The target is a lactococcin 972 family bacteriocin: MNTKDGTQMNVKKVMAGVALTGALVTAGAGAANAWTQWPVEGGTWNYGYNAGVYSDYINSTCHGSSVYTDWGNSISVNTPPDKWANAWHTGNTWTHNSWYYRTC

The starting antibody Fv, with heavy (H:) and light (L:) chains each numbered sequentially: VH: EVQLVQSGAEVKKPGSSVKVSCKASGGTFSNYYISWVRQAPGQGLEWMGGIAPISGTTNYAQKFQGRVTITADESTSTAYMELSSLRSEDTAVYYCARFLIYEGAWEFGFDSWGQGTLVTVSS VL: NFMLTQPHSVSESPGKTVTISCTRSSGKISFNYVYWYQQRPGSAPTTVIYRDSERPSGVPDRFSGSIDSSSNSASLTISGLKTEDEADYYCQSYLGPFTPIVFGGGTKLTVL

All structures are computed rather than measured, as is every gain or loss in binding.

## Mutant 1

With L:N32E/L:D52N in place, the binder is predicted to bind far worse than the starting design, which remains the working design. Originally, L:Asn32 makes a backbone hydrogen bond with target Lys83, and L:Asp52 forms a salt bridge with the same lysine. The mutant cannot be placed reliably on the target. Losing the charge at L:52 is a plausible cause, though the swaps are not separated.

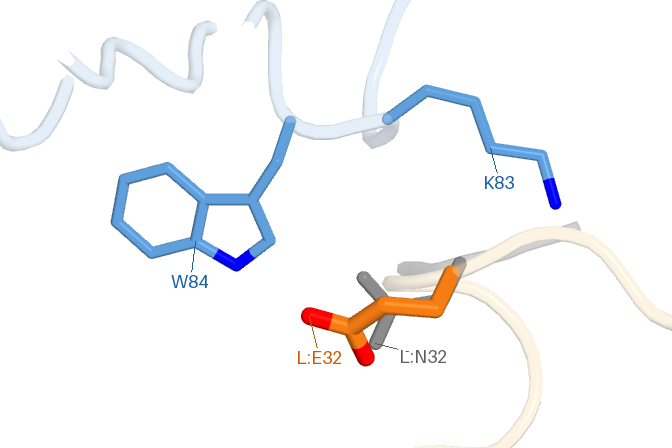
L:N32E overlaid on the earlier pose, with the old side chain gray, the new one orange, and target Lys83 and Trp84 blue. The close-ups each come from a single predicted structure, whose polar contacts are dashed; the description keeps to bonds found in a majority of the models.

## Mutant 2

Benchmarked against the working design, H:N31D/H:S55D/L:S30K/L:F31I ranks lower for predicted binding. L:Lys30 adds a salt bridge with target Asp82, while L:Ile31 packs against target Ile58 and Trp84 rather than Ile58 and Asp82. H:Asp55 meets target Thr90, which serine only grazed, and H:31 still lacks a steady partner. These largely favorable-looking contacts do not explain the decline.

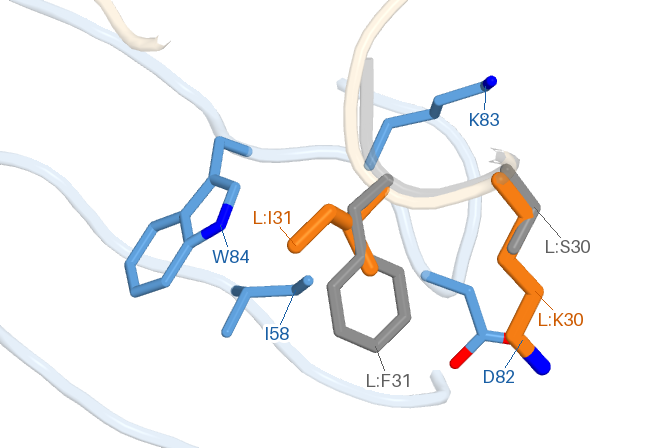
L:S30K/L:F31I with target Ile58, Asp82, Lys83 and Trp84.

## Mutant 3

L:F31Y/L:N32W/L:D52W/L:Y94S counts as a large loss for predicted binding. The original residues contact target Ile58 and Asp82 through Trp84, and brush Asn86; the mutant has no dependable binding geometry. The salt-bridging aspartate is gone, and two tryptophans may crowd target Lys83.

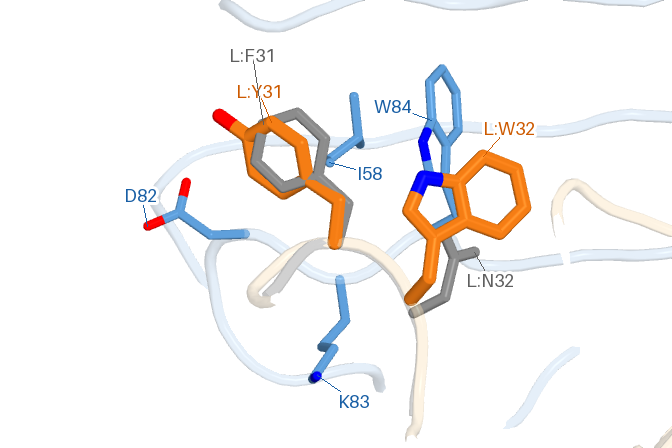
L:F31Y/L:N32W overlaid on the earlier pose, with target Ile58, Asp82, Lys83 and Trp84.

## Mutant 4

The binder bearing H:W106Y/L:S30K/L:F31S/L:L95Y is expected to hold the target far more weakly than the working design. Its placement is too uncertain to assign contacts. The swaps shrink H:Trp106, which lay against target Trp88, and L:Phe31, which covered target Ile58 and Asp82, so reduced nonpolar burial may contribute.

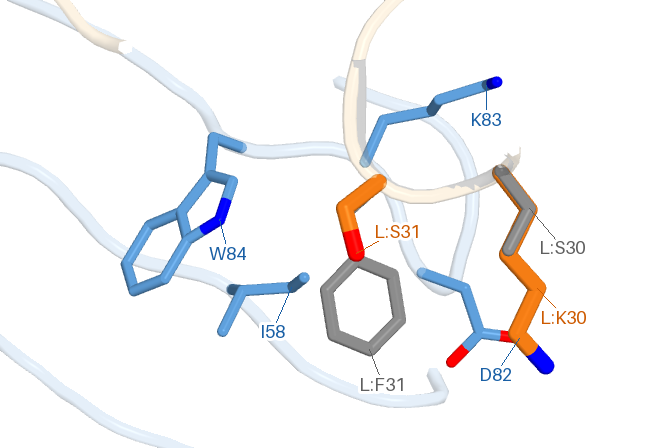
L:S30K/L:F31S with target Ile58, Asp82, Lys83 and Trp84.

## Mutant 5

With H:I54E/H:Y102D/L:F31L/L:P97S, the modelled interaction benefits greatly, and this mutant becomes the working design. Whereas L:Pro97 rested on target Asn86, L:Ser97 hydrogen-bonds to target Asp56, makes a backbone hydrogen bond with Asn50, and packs against Tyr54 and Trp88. Serine offers a hydroxyl and a backbone NH that proline lacks, which may suit this partly polar surface.

At previously unengaged positions, H:Glu54 meets target Trp71 and H:Asp102 grazes target Asn73. L:Leu31 keeps the backbone bond to target Trp84 and moves its packing onto that residue. The binder also shifts, gaining contacts with target Val77, Trp88 and Thr90 while losing the bonds from H:Gly104 to target Ser74 and L:Asn32 to target Lys83. No single swap can be credited.

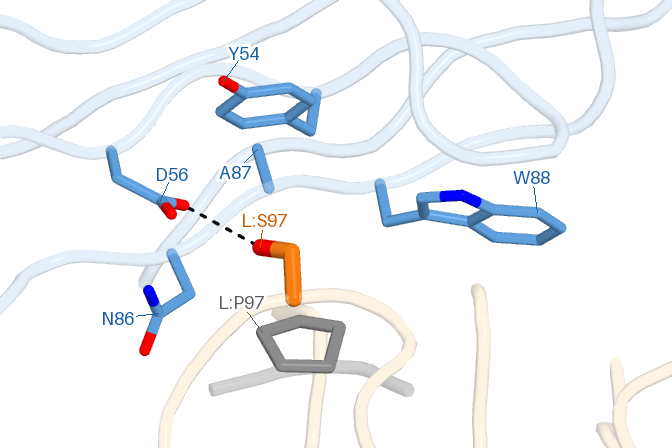
L:P97S with target Tyr54, Asp56, Asn86, Ala87 and Trp88.

## Mutant 6

H:E54T/H:S55D/L:S30K/L:L31P makes predicted binding far worse. H:Thr54 loses target Trp71, and H:Asp55 only skims target Thr90, where serine packed. Other heavy-chain contacts with target Ala51, Asn86 and Trp88 disappear. L:Pro31 retains target Trp84, but the gains, including a salt bridge from L:Lys30 to target Asp82, apparently cannot offset the lost packing.

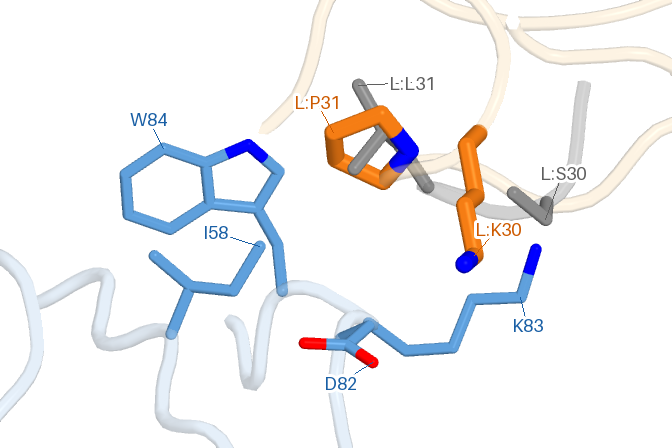
L:S30K/L:L31P with target Ile58, Asp82, Lys83 and Trp84.

## Mutant 7

With H:A105W/H:W106D/L:R51L/L:F98R in place, the binder is predicted to underperform the working design. Charged residues replace both H:Trp106 and L:Phe98, and neither keeps the contact with target Trp88. L:Leu51 loses target Val77, as does H:Trp105, which also gives up alanine's backbone bond to target Ile75. The pattern suggests that target Trp88 prefers aromatic neighbors to charged ones.

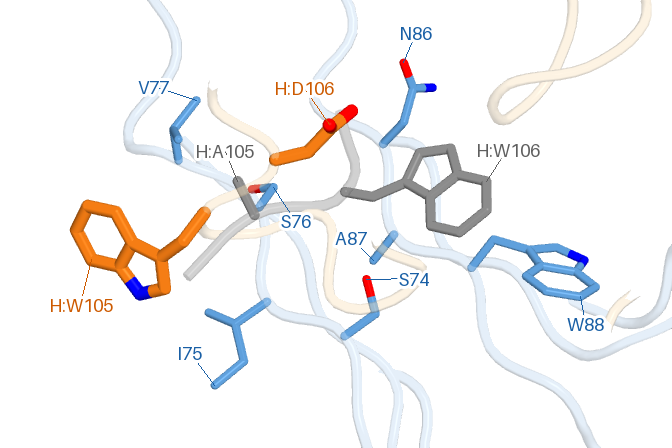
H:A105W/H:W106D with target Ser74 through Val77 and Asn86 through Trp88.

## Mutant 8

Compared with the working design, H:S55T/L:D52I ranks far lower for computed binding. No trustworthy complex emerges. Threonine is a modest change to H:Ser55, which lay against target Thr90, whereas isoleucine cannot reproduce the salt bridge from L:Asp52 to target Lys83. That loss is the likelier cause, consistent with mutants 1 and 3.

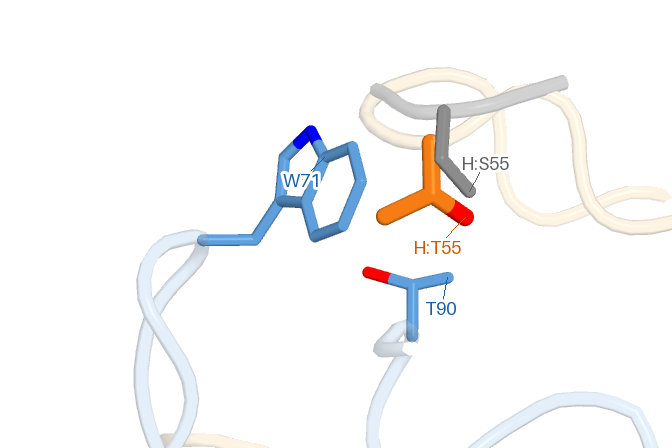
H:S55T overlaid on the earlier pose, with target Trp71 and Thr90.

## Mutant 9

H:A105N/H:W106Y/L:S30R/L:L31S amounts to a major setback for predicted binding. H:Asn105 loses the packing on target Val77 and the backbone bond to Ile75. L:Ser31 keeps its backbone bond to target Trp84 but no longer packs there. H:Tyr106 still engages target Trp88, and L:Arg30 adds a salt bridge with target Asp82. Polar gains seem a poor exchange for nonpolar contact here.

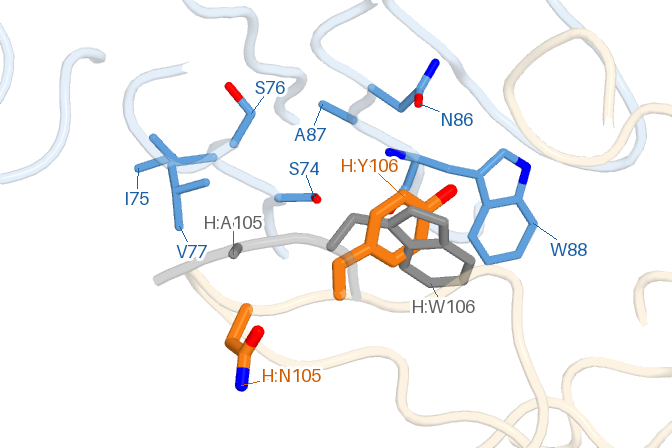
H:A105N/H:W106Y with target Ser74 through Val77 and Asn86 through Trp88.

## Mutant 10

The binder carrying H:G104W/L:Y94L is expected to attach far less well than the working design. H:Gly104 lightly touched target Ile75; tryptophan instead reaches target Thr3 and Lys4. L:Leu94 loses a marginal contact with target Asn86. The binder shifts, bringing H:Asn31 onto target Trp88 through Thr90 but costing L:Leu31 its packing on target Trp84. The earlier arrangement may leave little room at H:104.

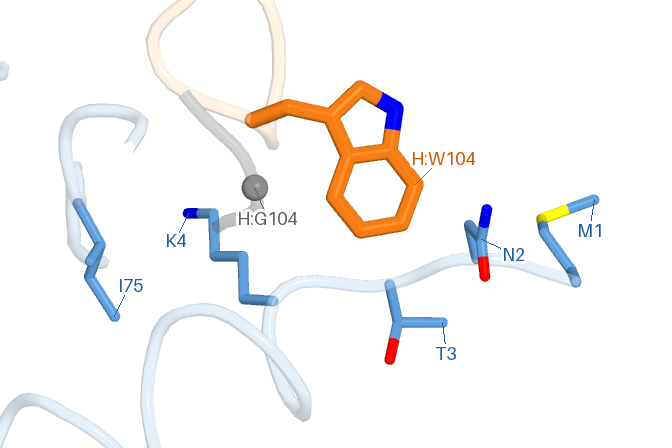
H:G104W with target Met1 through Lys4 and Ile75.

## Mutant 11

With H:S55D/H:G104I/L:S30E/L:L31I, the modelled interaction suffers severely. The replaced residues lay at target Thr90, Ile75, Lys83 and Trp84, respectively, but the new contacts cannot be established. Bulk at H:104 and repulsion between L:Glu30 and target Asp82 are both possible causes.

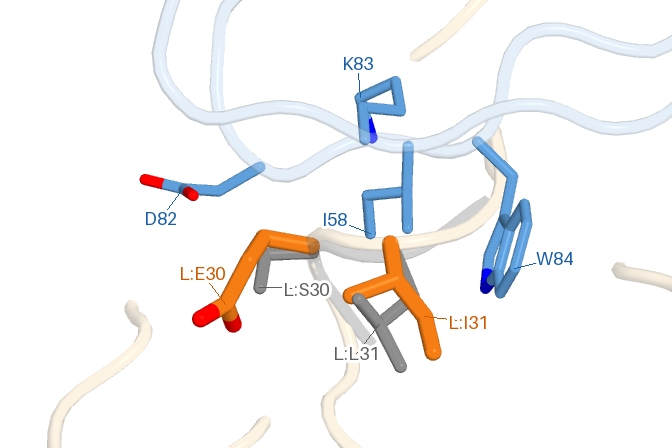
L:S30E/L:L31I with target Ile58, Asp82, Lys83 and Trp84.

## Mutant 12

L:S30E/L:F98I greatly weakens predicted binding. The mutant finds no well-defined position on the target. Isoleucine removes the ring that L:Phe98 set against target Ala51 and Trp88, while glutamate replaces the serine bonded to target Lys83 and may repel neighboring Asp82. Either swap could be responsible.

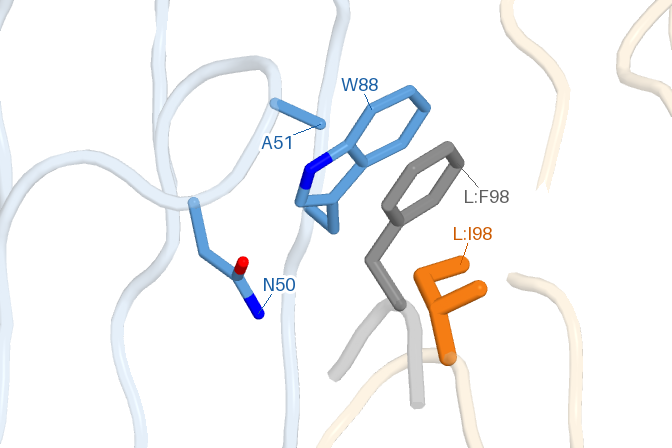
L:F98I with target Asn50, Ala51 and Trp88.

## Mutant 13

With H:F99R/H:A105L in place, the binder is predicted to outperform the working design, and both swaps are carried forward. H:Leu105 keeps alanine's contact with target Val77, and its larger aliphatic side chain may cover the valine better. The backbone bond to target Ile75 passes from H:105 to H:Trp106, which also gains target Ala87. H:Ser55 adds a hydrogen bond to target Thr90, while L:Ser97 loses its bond to target Asn50. Neither residue at H:99 steadily contacts the target, although an indirect contribution is possible.

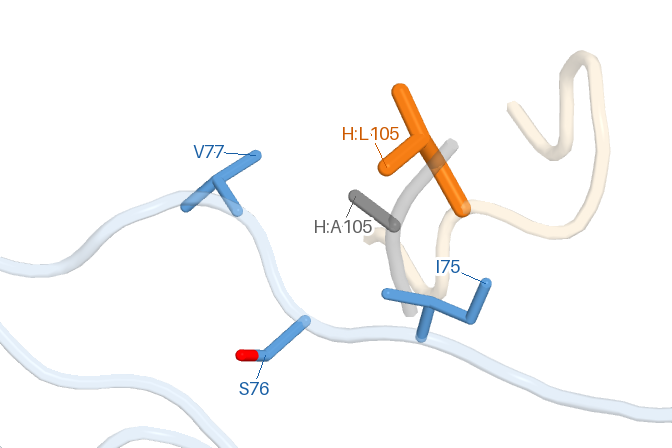
H:A105L with target Ile75, Ser76 and Val77.

## Mutant 14

Set against the updated working design, H:E54V/L:L31S ranks far lower for predicted binding. H:Val54 loses target Trp71, and L:Ser31 retains only the backbone bond to target Trp84. Both side chains may be too short to cover their tryptophans. Hydrogen bonds to target Ile75 and Thr90 also disappear, suggesting wider loosening.

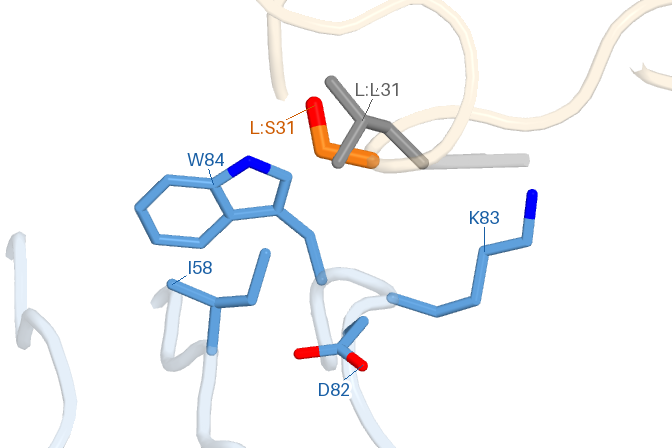
L:L31S with target Ile58, Asp82, Lys83 and Trp84.

## Mutant 15

H:E54D/H:L105F/L:Y94E/L:S97R represents a large loss in computed binding. The shorter H:Asp54 leaves target Trp71, the bulkier H:Phe105 leaves target Val77, and L:Glu94 has no steady partner. L:Arg97 exchanges serine's hydrogen bonds with target Asp56 and Ala87 for bonds with Ser74 and Asn86 and packing against Ala87 and Trp88. It may compete with H:Trp106, which loses target Ile75 and Ala87.

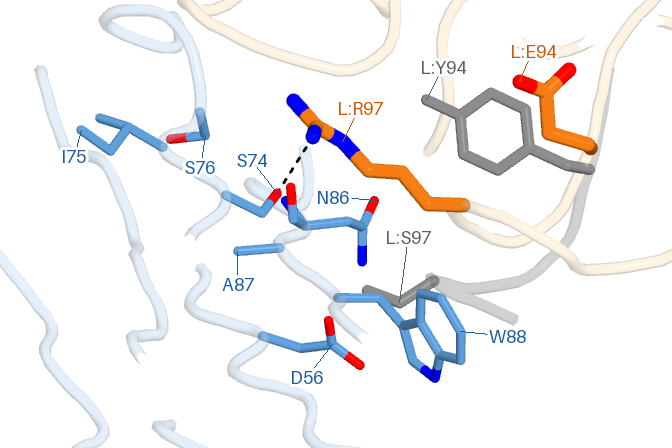
L:Y94E/L:S97R with target Asp56, Ser74 through Ser76 and Asn86 through Trp88.

## Mutant 16

H:E54I/H:S55A/H:F108V/L:S53D improves predicted binding, and the mutant becomes the working design. H:Ile54 packs against target Trp71 as glutamate did, so this contact appears not to need a charge. The same isoleucine had no steady partner in the starting pose. H:Ala55 gives up target Thr90, H:Val108 gives up target Asn86, and L:53 remains unengaged. L:Ser97 gains packing on target Asn86 but loses its bond to Ala87. These contacts do not readily explain the improvement.

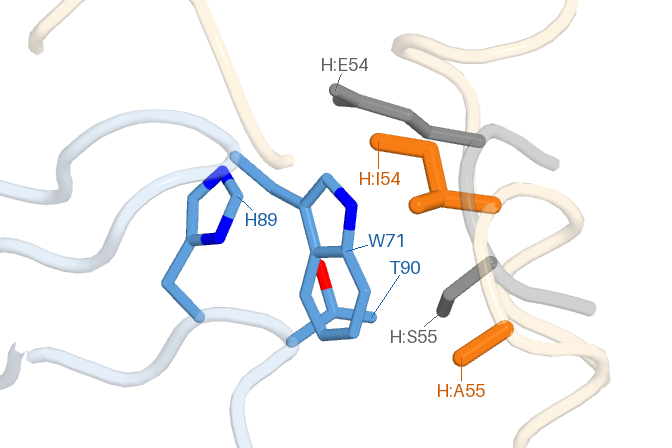
H:E54I/H:S55A with target Trp71, His89 and Thr90.

## Resulting design

The best design accumulates mutants 5, 13 and 16, with H:54 restored to isoleucine, and is predicted to bind far better than the start, with a confidently modelled interface.

Final sequence: VH: EVQLVQSGAEVKKPGSSVKVSCKASGGTFSNYYISWVRQAPGQGLEWMGGIAPIAGTTNYAQKFQGRVTITADESTSTAYMELSSLRSEDTAVYYCARRLIDEGLWEVGFDSWGQGTLVTVSS VL: NFMLTQPHSVSESPGKTVTISCTRSSGKISLNYVYWYQQRPGSAPTTVIYRDDERPSGVPDRFSGSIDSSSNSASLTISGLKTEDEADYYCQSYLGSFTPIVFGGGTKLTVL

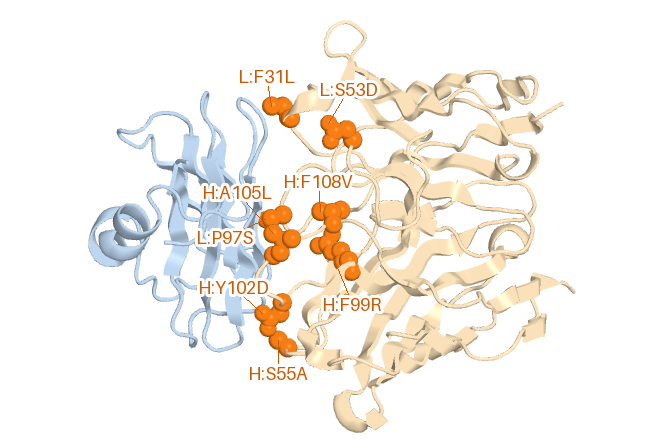
The final complex, with the target pale blue, the binder pale orange, and side chains that differ from the start as orange spheres.

## What the predictions favor

Because every mutant combines swaps, preferences at individual positions are inferences. The predictions favor aromatic H:Trp106 and L:Phe98 around target Trp88, supported by the smaller H:Ala52 and H:Thr57. Medium-sized aliphatic side chains suit the other nonpolar sites: L:Leu31 on target Trp84, H:Leu105 on target Val77, and H:Ile54 on target Trp71, where glutamate also packs. L:Tyr33 and L:Arg51 help cover target Val77.

Among polar contacts, they favor the acidic L:Asp52 opposite target Lys83; every mutant lacking it fails to dock reliably. Backbone hydrogen bonds tie H:Gly104 and H:Trp106 to target Ile75, and L:Ser30 and L:Leu31 to target Lys83 and Trp84. A small polar residue is favored at L:97, beside target Asn86.

The predictions disfavor bulk at H:104, aromatic residues or asparagine at H:105, serine at L:31, and loss of the rings at H:106 and L:98. Charge of either sign at L:30 appears only in poorer mutants, even when it adds a salt bridge with target Asp82, so a new contact alone is weak evidence of stronger predicted binding.